Q: The target is the Methanococcaceae protein named Plasmid stabilization system: MKKIRVILSPDAFDVYNYLKNNLNYKQNNSLFNAINDKVKILKSNVHYGDAISKRLIPKEYINNYGISNLFRVELPQFWRMLYTITNYGINIIVVILDILDHKKYNKKFGYKTK

The starting nanobody is: EVQLLESGGGEVQPGGSLRLSCAASGFTFSRFFMHWYRQAPGKQREWVSTILFDGATLYAESVKGRFTISRDNAKNTLYLQMSSLRAEDTAVYYCAREDEDEFGKFVWGQGTLVTVKP

A model of the two together, with the target as the first chain:
Amino acid sequence: MKKIRVILSPDAFDVYNYLKNNLNYKQNNSLFNAINDKVKILKSNVHYGDAISKRLIPKEYINNYGISNLFRVELPQFWRMLYTITNYGINIIVVILDILDHKKYNKKFGYKTK
Amino acid sequence: EVQLLESGGGEVQPGGSLRLSCAASGFTFSRFFMHWYRQAPGKQREWVSTILFDGATLYAESVKGRFTISRDNAKNTLYLQMSSLRAEDTAVYYCAREDEDEFGKFVWGQGTLVTVKP
């Protein structure tokens, strides 16, 4: 039986830790709780997020992490959580690659300014 | 019991080199991302480098080109080769692994002090 592990990339960890240390702001508290709720869901259903077409995966994820799949989870206030699924031994590993606000998400996925 | 023990810290002149080691025990070392973080006095702990379980490496921009992370899975040891050291690299250096029981938490070593002196 495969065990599911959910882990944070360094970039995602920085966001998560910032939220965890600044819960006195209501929006941070809402985001932090939503992230934790979604992680619980991912531990039982790794395909919960919306699959992003392979041709649309930002190159930096492929170059840095060697991924072949990417999923998106919506969070409050137009934030997004991006993750990939891989197998390693008897484990299924969900790596949360980024936790992005709306502006950073749009920049990552396609808007280029000359 | 999971244990991470850093060593190799010390005093070094600007431009010098040091090699840090982290001896790991109590878990299957090869199945984890391993990280180096550092904390300068009065500052927040900051990420330095990560090595994935397949050997791919990631670096903070401030150390890219100067530091090299590596691992020896047979010896359960993580390394950080530091070169071209600067005063701003002075910190306690920690190795880290994700906690298996609590999401978003790391298991930390005790740290090793690196001091870059004029």
């Amino acid at each position: 039986m495969k065990k599911i592990r959910v882990i944070l990339s360094p970039d995602a960890f920085d966001v998560y830790n910032y939220l965890k240390n600044n819960l006195n702001y209501k929006q941070n508290n809402s985001l932090f709780n939503a992230i934790n709720d979604k992680v619980k869901i991912l531990k039982s259903n790794v395909h919960y997020g919306d699959a992003i077409s392979k041709r649309l995966i930002p190159k930096e994820y492929i170059n840095n992490y060697g991924i072949s799949n990417l999923f998106r989870v919506e969070l409050p206030q137009f934030w997004r959580m991006l993750y990939t699924i891989t197998n390693y031994g008897i484990n299924i590993i969900v790596v949360i690659l980024d936790i992005l606000d709306h502006k950073k998400y749009n920049k990552k996925f396609g808007y280029k300014t000359k | 019991e999971v244990q991470l023990l850093e060593s190799g810290g010390g005093e070094v002149q600007p431009g010098g080199s040091l090699r840090l080691s982290c001896a790991a025990s109590g878990f299957t070392f090869s199945r984890f991302f391993m990280h180096w973080y550092r904390q300068a006095p009065g500052k927040q702990r900051e990420w330095v480098s990560t090595i994935l379980f397949d050997g791919a490496t990631l670096y903070a921009e401030s150390v890219k080109g100067r530091f090299t992370i590596s691992r020896d899975n047979a010896k359960n040891t993580l390394y950080l080769q530091m070169s071209s050291l600067r005063a701003e690299d002075t910190a306690v250096y920690y190795c880290a692994r994700e906690d298996e029981d609590e999401f978003g938490k790391f298991v930390w070593g005790q740290g090793t002090l690196v001091t870059v002196k004029p």

A: All structures and binding outcomes here are computed predictions rather than measurements.

Q: With the nanobody numbered sequentially, in what direction, if any, does R31L/F53V/G104P move binding?

A: Sharply downward, as predicted, leaving no reliable pose. Binder R31 and F53 both lie against target Y88 beforehand, while G104 grazes target L8, F13 and Y16. Proline may distort CDR3 there, but no single substitution can be blamed.

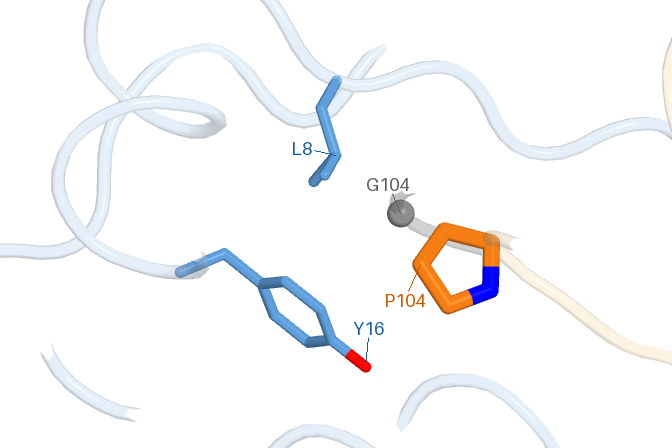
G104P is shown near target L8 and Y16, with the old residue gray, the new one orange and target residues blue. Each close-up shows one of several predicted models, with close polar atoms joined by dashes; the text goes by what most predictions agree on, which may be fewer bonds.

Q: Would swapping the current lead for S30I/E100Y/G104Q improve binding?

A: No, a large setback is predicted, and the mutant cannot be placed confidently. In the lead, the S30 backbone hydrogen-bonds to target Y88, and E100 brushes target K3. Glutamine may need more room than binder position 104 offers, though its effect is not isolated.

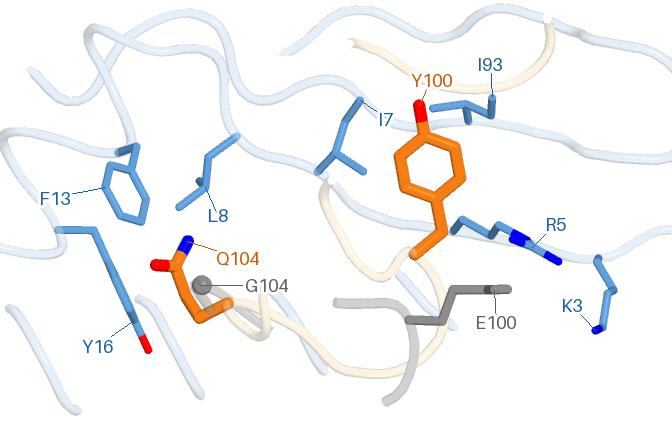
E100Y and G104Q appear with target K3, L8, F13 and Y16.

Q: Does L58W sacrifice binding strength?

A: No, predicted strength is about preserved. In CDR2, leucine rests on target N64 and Y65, whereas tryptophan meets P10 and Y65. Binder F32 also loses contact with target R5. The larger ring seems only to trade contacts, so leucine stays.

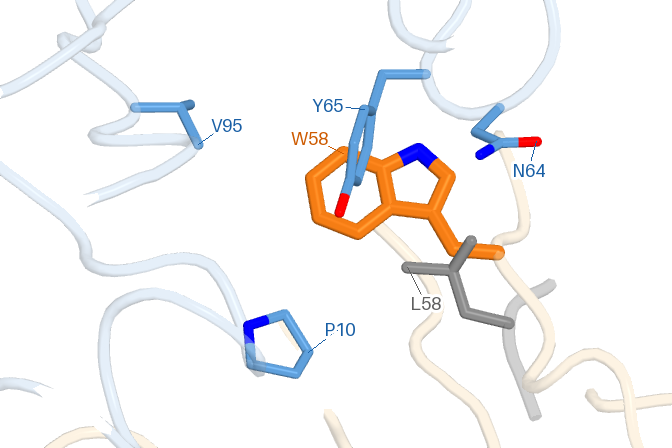
L58W is shown beside target P10, N64 and Y65.

Q: Does the L52F mutant bind less or more avidly than the current lead?

A: Less avidly, by prediction. This CDR2 leucine only skims target N64 and Y65. Phenylalanine packs against Y65, but the salt bridge from binder E98 to target R5 disappears, which may outweigh the new aromatic contact.

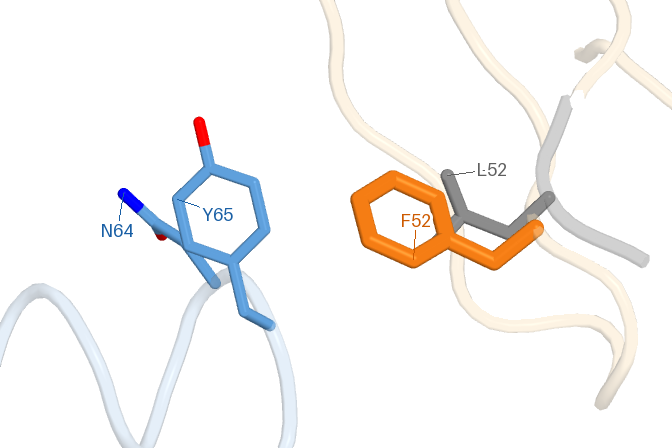
L52F appears next to target N64 and Y65.

Q: Is R31H/E98L/F103V better, worse or a tie?

A: Far worse in the prediction, with no dependable pose. In the lead's CDR3, E98 pairs with target R5 and touches I7, while F103 nestles among target V6, L8, Y16, V39 and I96. Removing the charge and shrinking the hydrophobic anchor could both hurt, as could the CDR1 change.

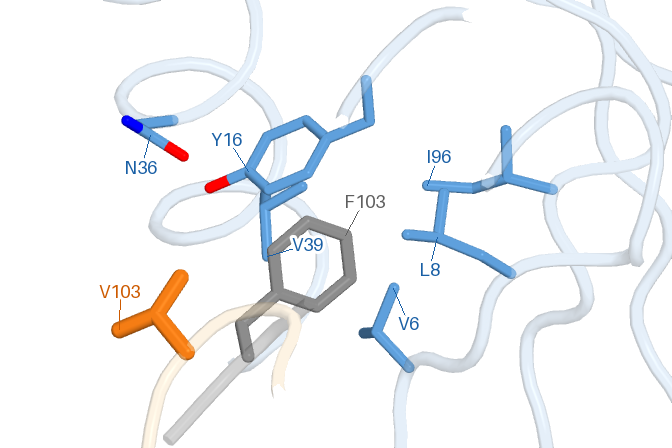
F103V, laid onto the earlier design's pose, is shown with target V6, L8, Y16, V39 and I96.

Q: Which way, if any, does K105S move binding?

A: Predicted binding stays about level, so lysine remains. It has no steady target contact, while serine hydrogen-bonds to target K20. That bond may do little more than replace bonds to water.

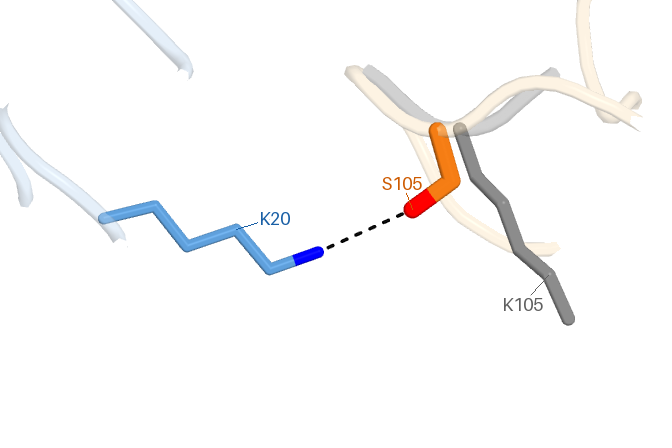
K105S is shown beside target K20.

Q: Would trading the current lead for R31G improve binding?

A: Yes, a large improvement is predicted, making this the current lead. Glycine gives up arginine's packing against target Y88 but keeps the backbone hydrogen bond to target R5. Binder S30 gains another hydrogen bond to target Y88, and binder L58 reaches target P10. Shedding a bulky, positive side chain near the target's arginine may let CDR1 settle better.

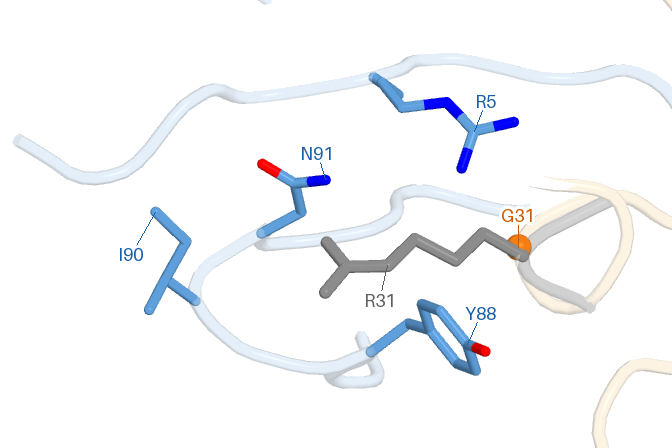
R31G appears with target R5 and Y88.

Q: Does A56R cost binding strength?

A: No, predicted strength improves, and the substitution is kept. Alanine makes no lasting contact, whereas arginine stretches from CDR2 to lie on target Y65 and G66. The added reach probably explains the gain, even though binder L58 slips off target P10.

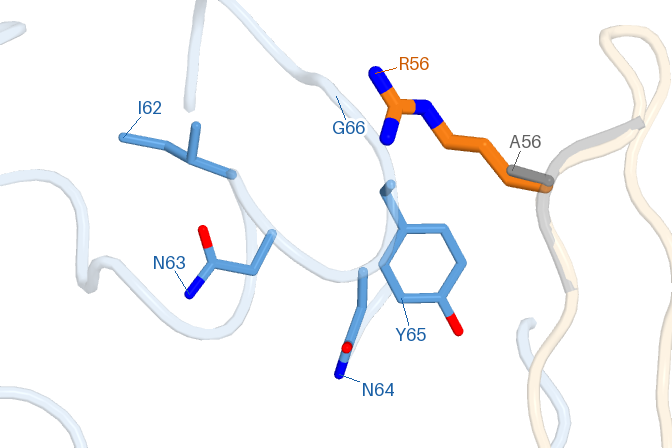
A56R is shown near target N64, Y65 and G66.

Q: On this current lead, does K105S make binding less or more avid?

A: About equally avid, as modelled, and it is not adopted. Serine again forms a hydrogen bond to target K20 where lysine has no stable partner, without evident benefit.

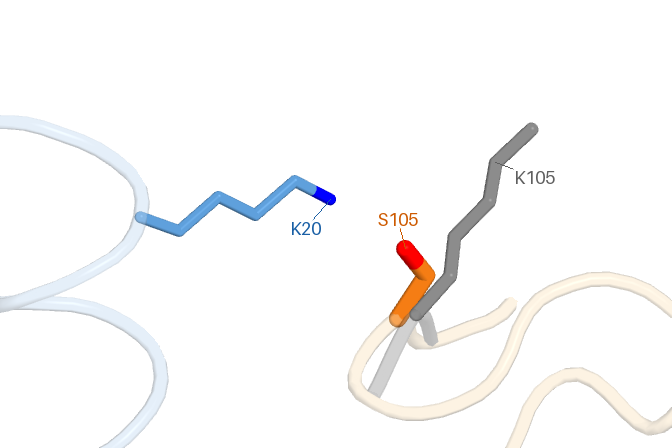
K105S appears with target K20.

Q: Which label fits F32Y/L58V/F103V: better, worse or tie?

A: Worse, by a wide predicted margin. Binder Y32 keeps the contact with target R5, but V58 holds only target N64, losing Y65, and V103 loses target V6 and I96. The shorter side chains plausibly fill their sites poorly, despite a new backbone hydrogen bond from binder D101 to target K43.

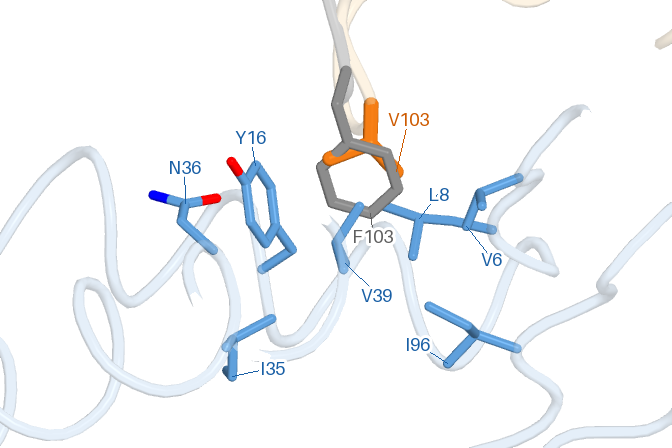
F103V is shown among target V6, L8, Y16, V39 and I96.

Q: In what direction does S30L/L58N/E102D take binding?

A: Steeply downward, in the prediction. Binder L30 replaces hydrogen bonding to target Y88 with packing. Binder N58 bonds to the backbone of target N64 but leaves Y65. The shorter D102 loses a faint contact with target K20, and binder K105 now sits near that like charge. Any of these could contribute.

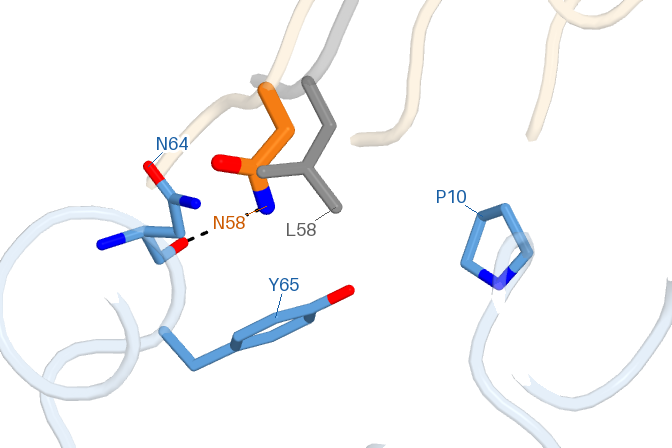
L58N appears beside target P10, N64 and Y65.

Q: Would replacing the current lead with S30I/F33L/E98V be an improvement?

A: No, it is a major predicted setback, without a trustworthy pose. In the lead, S30 bonds to target Y88, F33 covers target I7 and V95, and E98 pairs with target R5. Aliphatic replacements offer no hydroxyl, ring or charge, although their separate costs are unknown.

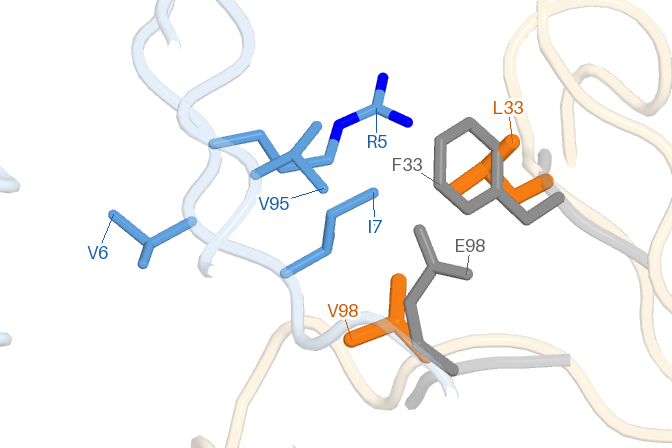
E98V and F33L are shown with target R5, I7 and V95.

Q: Does F103Y sacrifice binding strength?

A: Yes, much predicted strength is lost. Tyrosine retains target V6, Y16 and V39 and hydrogen-bonds to K43, but loses L8 and I96. Only a hydroxyl is added, which suggests that this largely hydrophobic pocket accommodates a polar tip poorly.

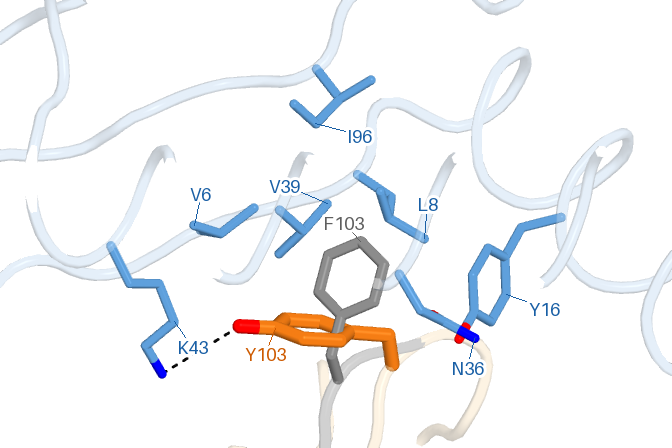
F103Y appears among target V6, L8, Y16, V39, K43 and I96.

Q: Does R56S/F103M/F106L bind less or more avidly than the current lead?

A: Far less avidly, by prediction. Binder S56 no longer reaches target Y65 and G66, M103 loses target V6 and I96, and L106 still meets target F13. New contacts with target I7, P10 and N17 apparently cannot make up for the lost packing.

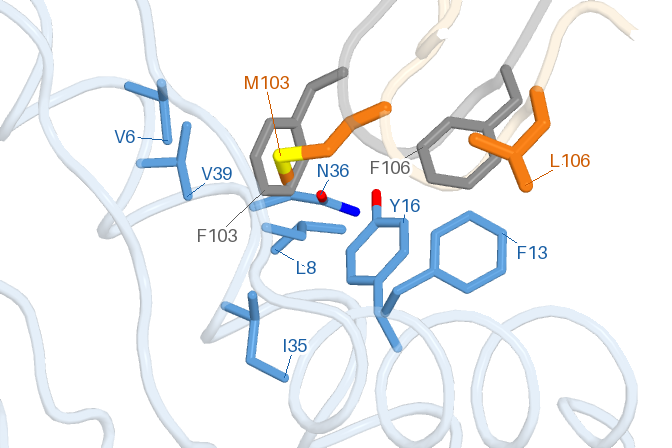
F103M and F106L are shown with target V6, L8, F13, Y16 and V39.

Q: Is F33W/K105S/F106L better, worse or a tie?

A: Better in the prediction, and it becomes the current lead. Binder W33 keeps target I7 and V95 and adds S9 and Y65. Binder S105 only grazes target F13 and K20, while L106 stays against F13. The binder's G104 backbone gains a hydrogen bond to target N17, though F103 loses target I96. The broader ring at 33 is a plausible contributor, but no mutant isolates it.

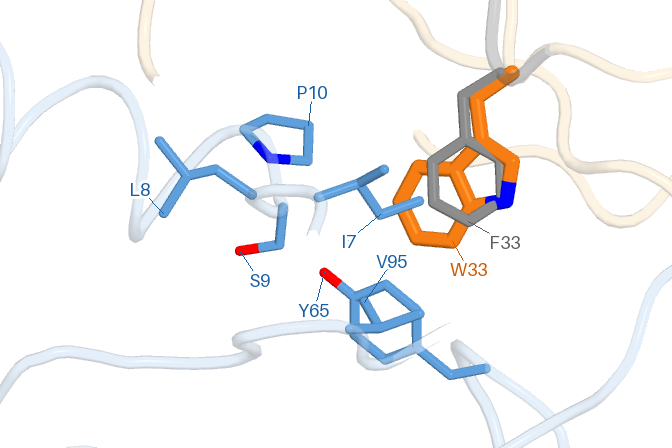
F33W appears with target I7, S9, Y65 and V95.

Q: Which way, if any, does L106I move binding?

A: Predicted binding hardly moves, so leucine stays. Both isomers lie against target F13. Binder F103 regains target I96 while G104 loses its bond to target N17, possibly an even exchange.

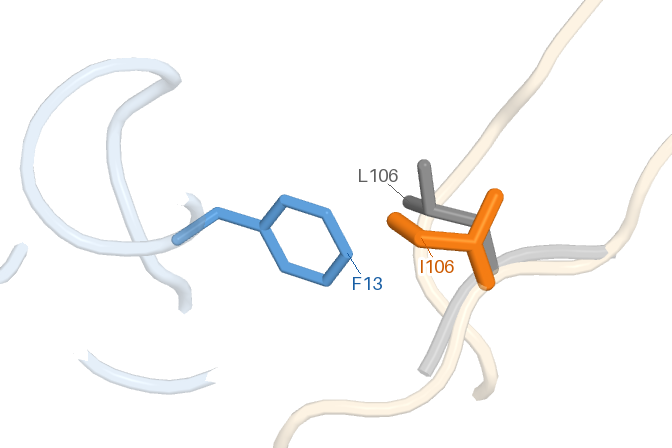
L106I is shown beside target F13.

Q: Which design ranks best overall?

A: The R31G/F33W/A56R/K105S/F106L mutant, which has a confidently modelled interface and is predicted to bind far better than the start: EVQLLESGGGEVQPGGSLRLSCAASGFTFSGFWMHWYRQAPGKQREWVSTILFDGRTLYAESVKGRFTISRDNAKNTLYLQMSSLRAEDTAVYYCAREDEDEFGSLVWGQGTLVTVKP

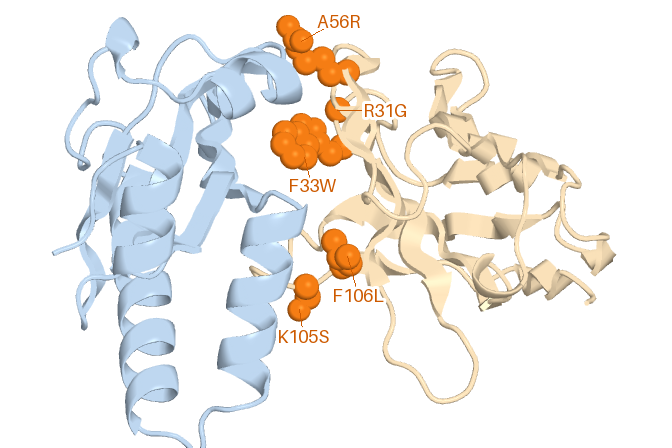
The whole final complex shows the target in pale blue and the binder in pale orange, with side chains that differ from the start as orange spheres.

Q: What does this target want from a binder?

A: The predictions favor phenylalanine at binder position 103, in the pocket lined by target V6, L8, Y16 and V39. They also favor glycine at 31, its backbone bonded to target R5, and a long arginine at 56, reaching target Y65 and G66.

With less direct evidence, they favor serine at 30 for hydrogen bonds to target Y88, glutamate at 98 opposite target R5, and tryptophan at 33 across target I7, Y65 and V95. Hydrophobic side chains suit 58, if large enough to reach target Y65, and 106, against target F13.

They disfavor a hydroxyl on the ring at 103 and phenylalanine at 52, along with combinations that shrink 103, remove the charge at 98 or replace glycine at 104. An extra hydrogen bond alone does not ensure better predicted binding, especially when it comes at the cost of hydrophobic packing.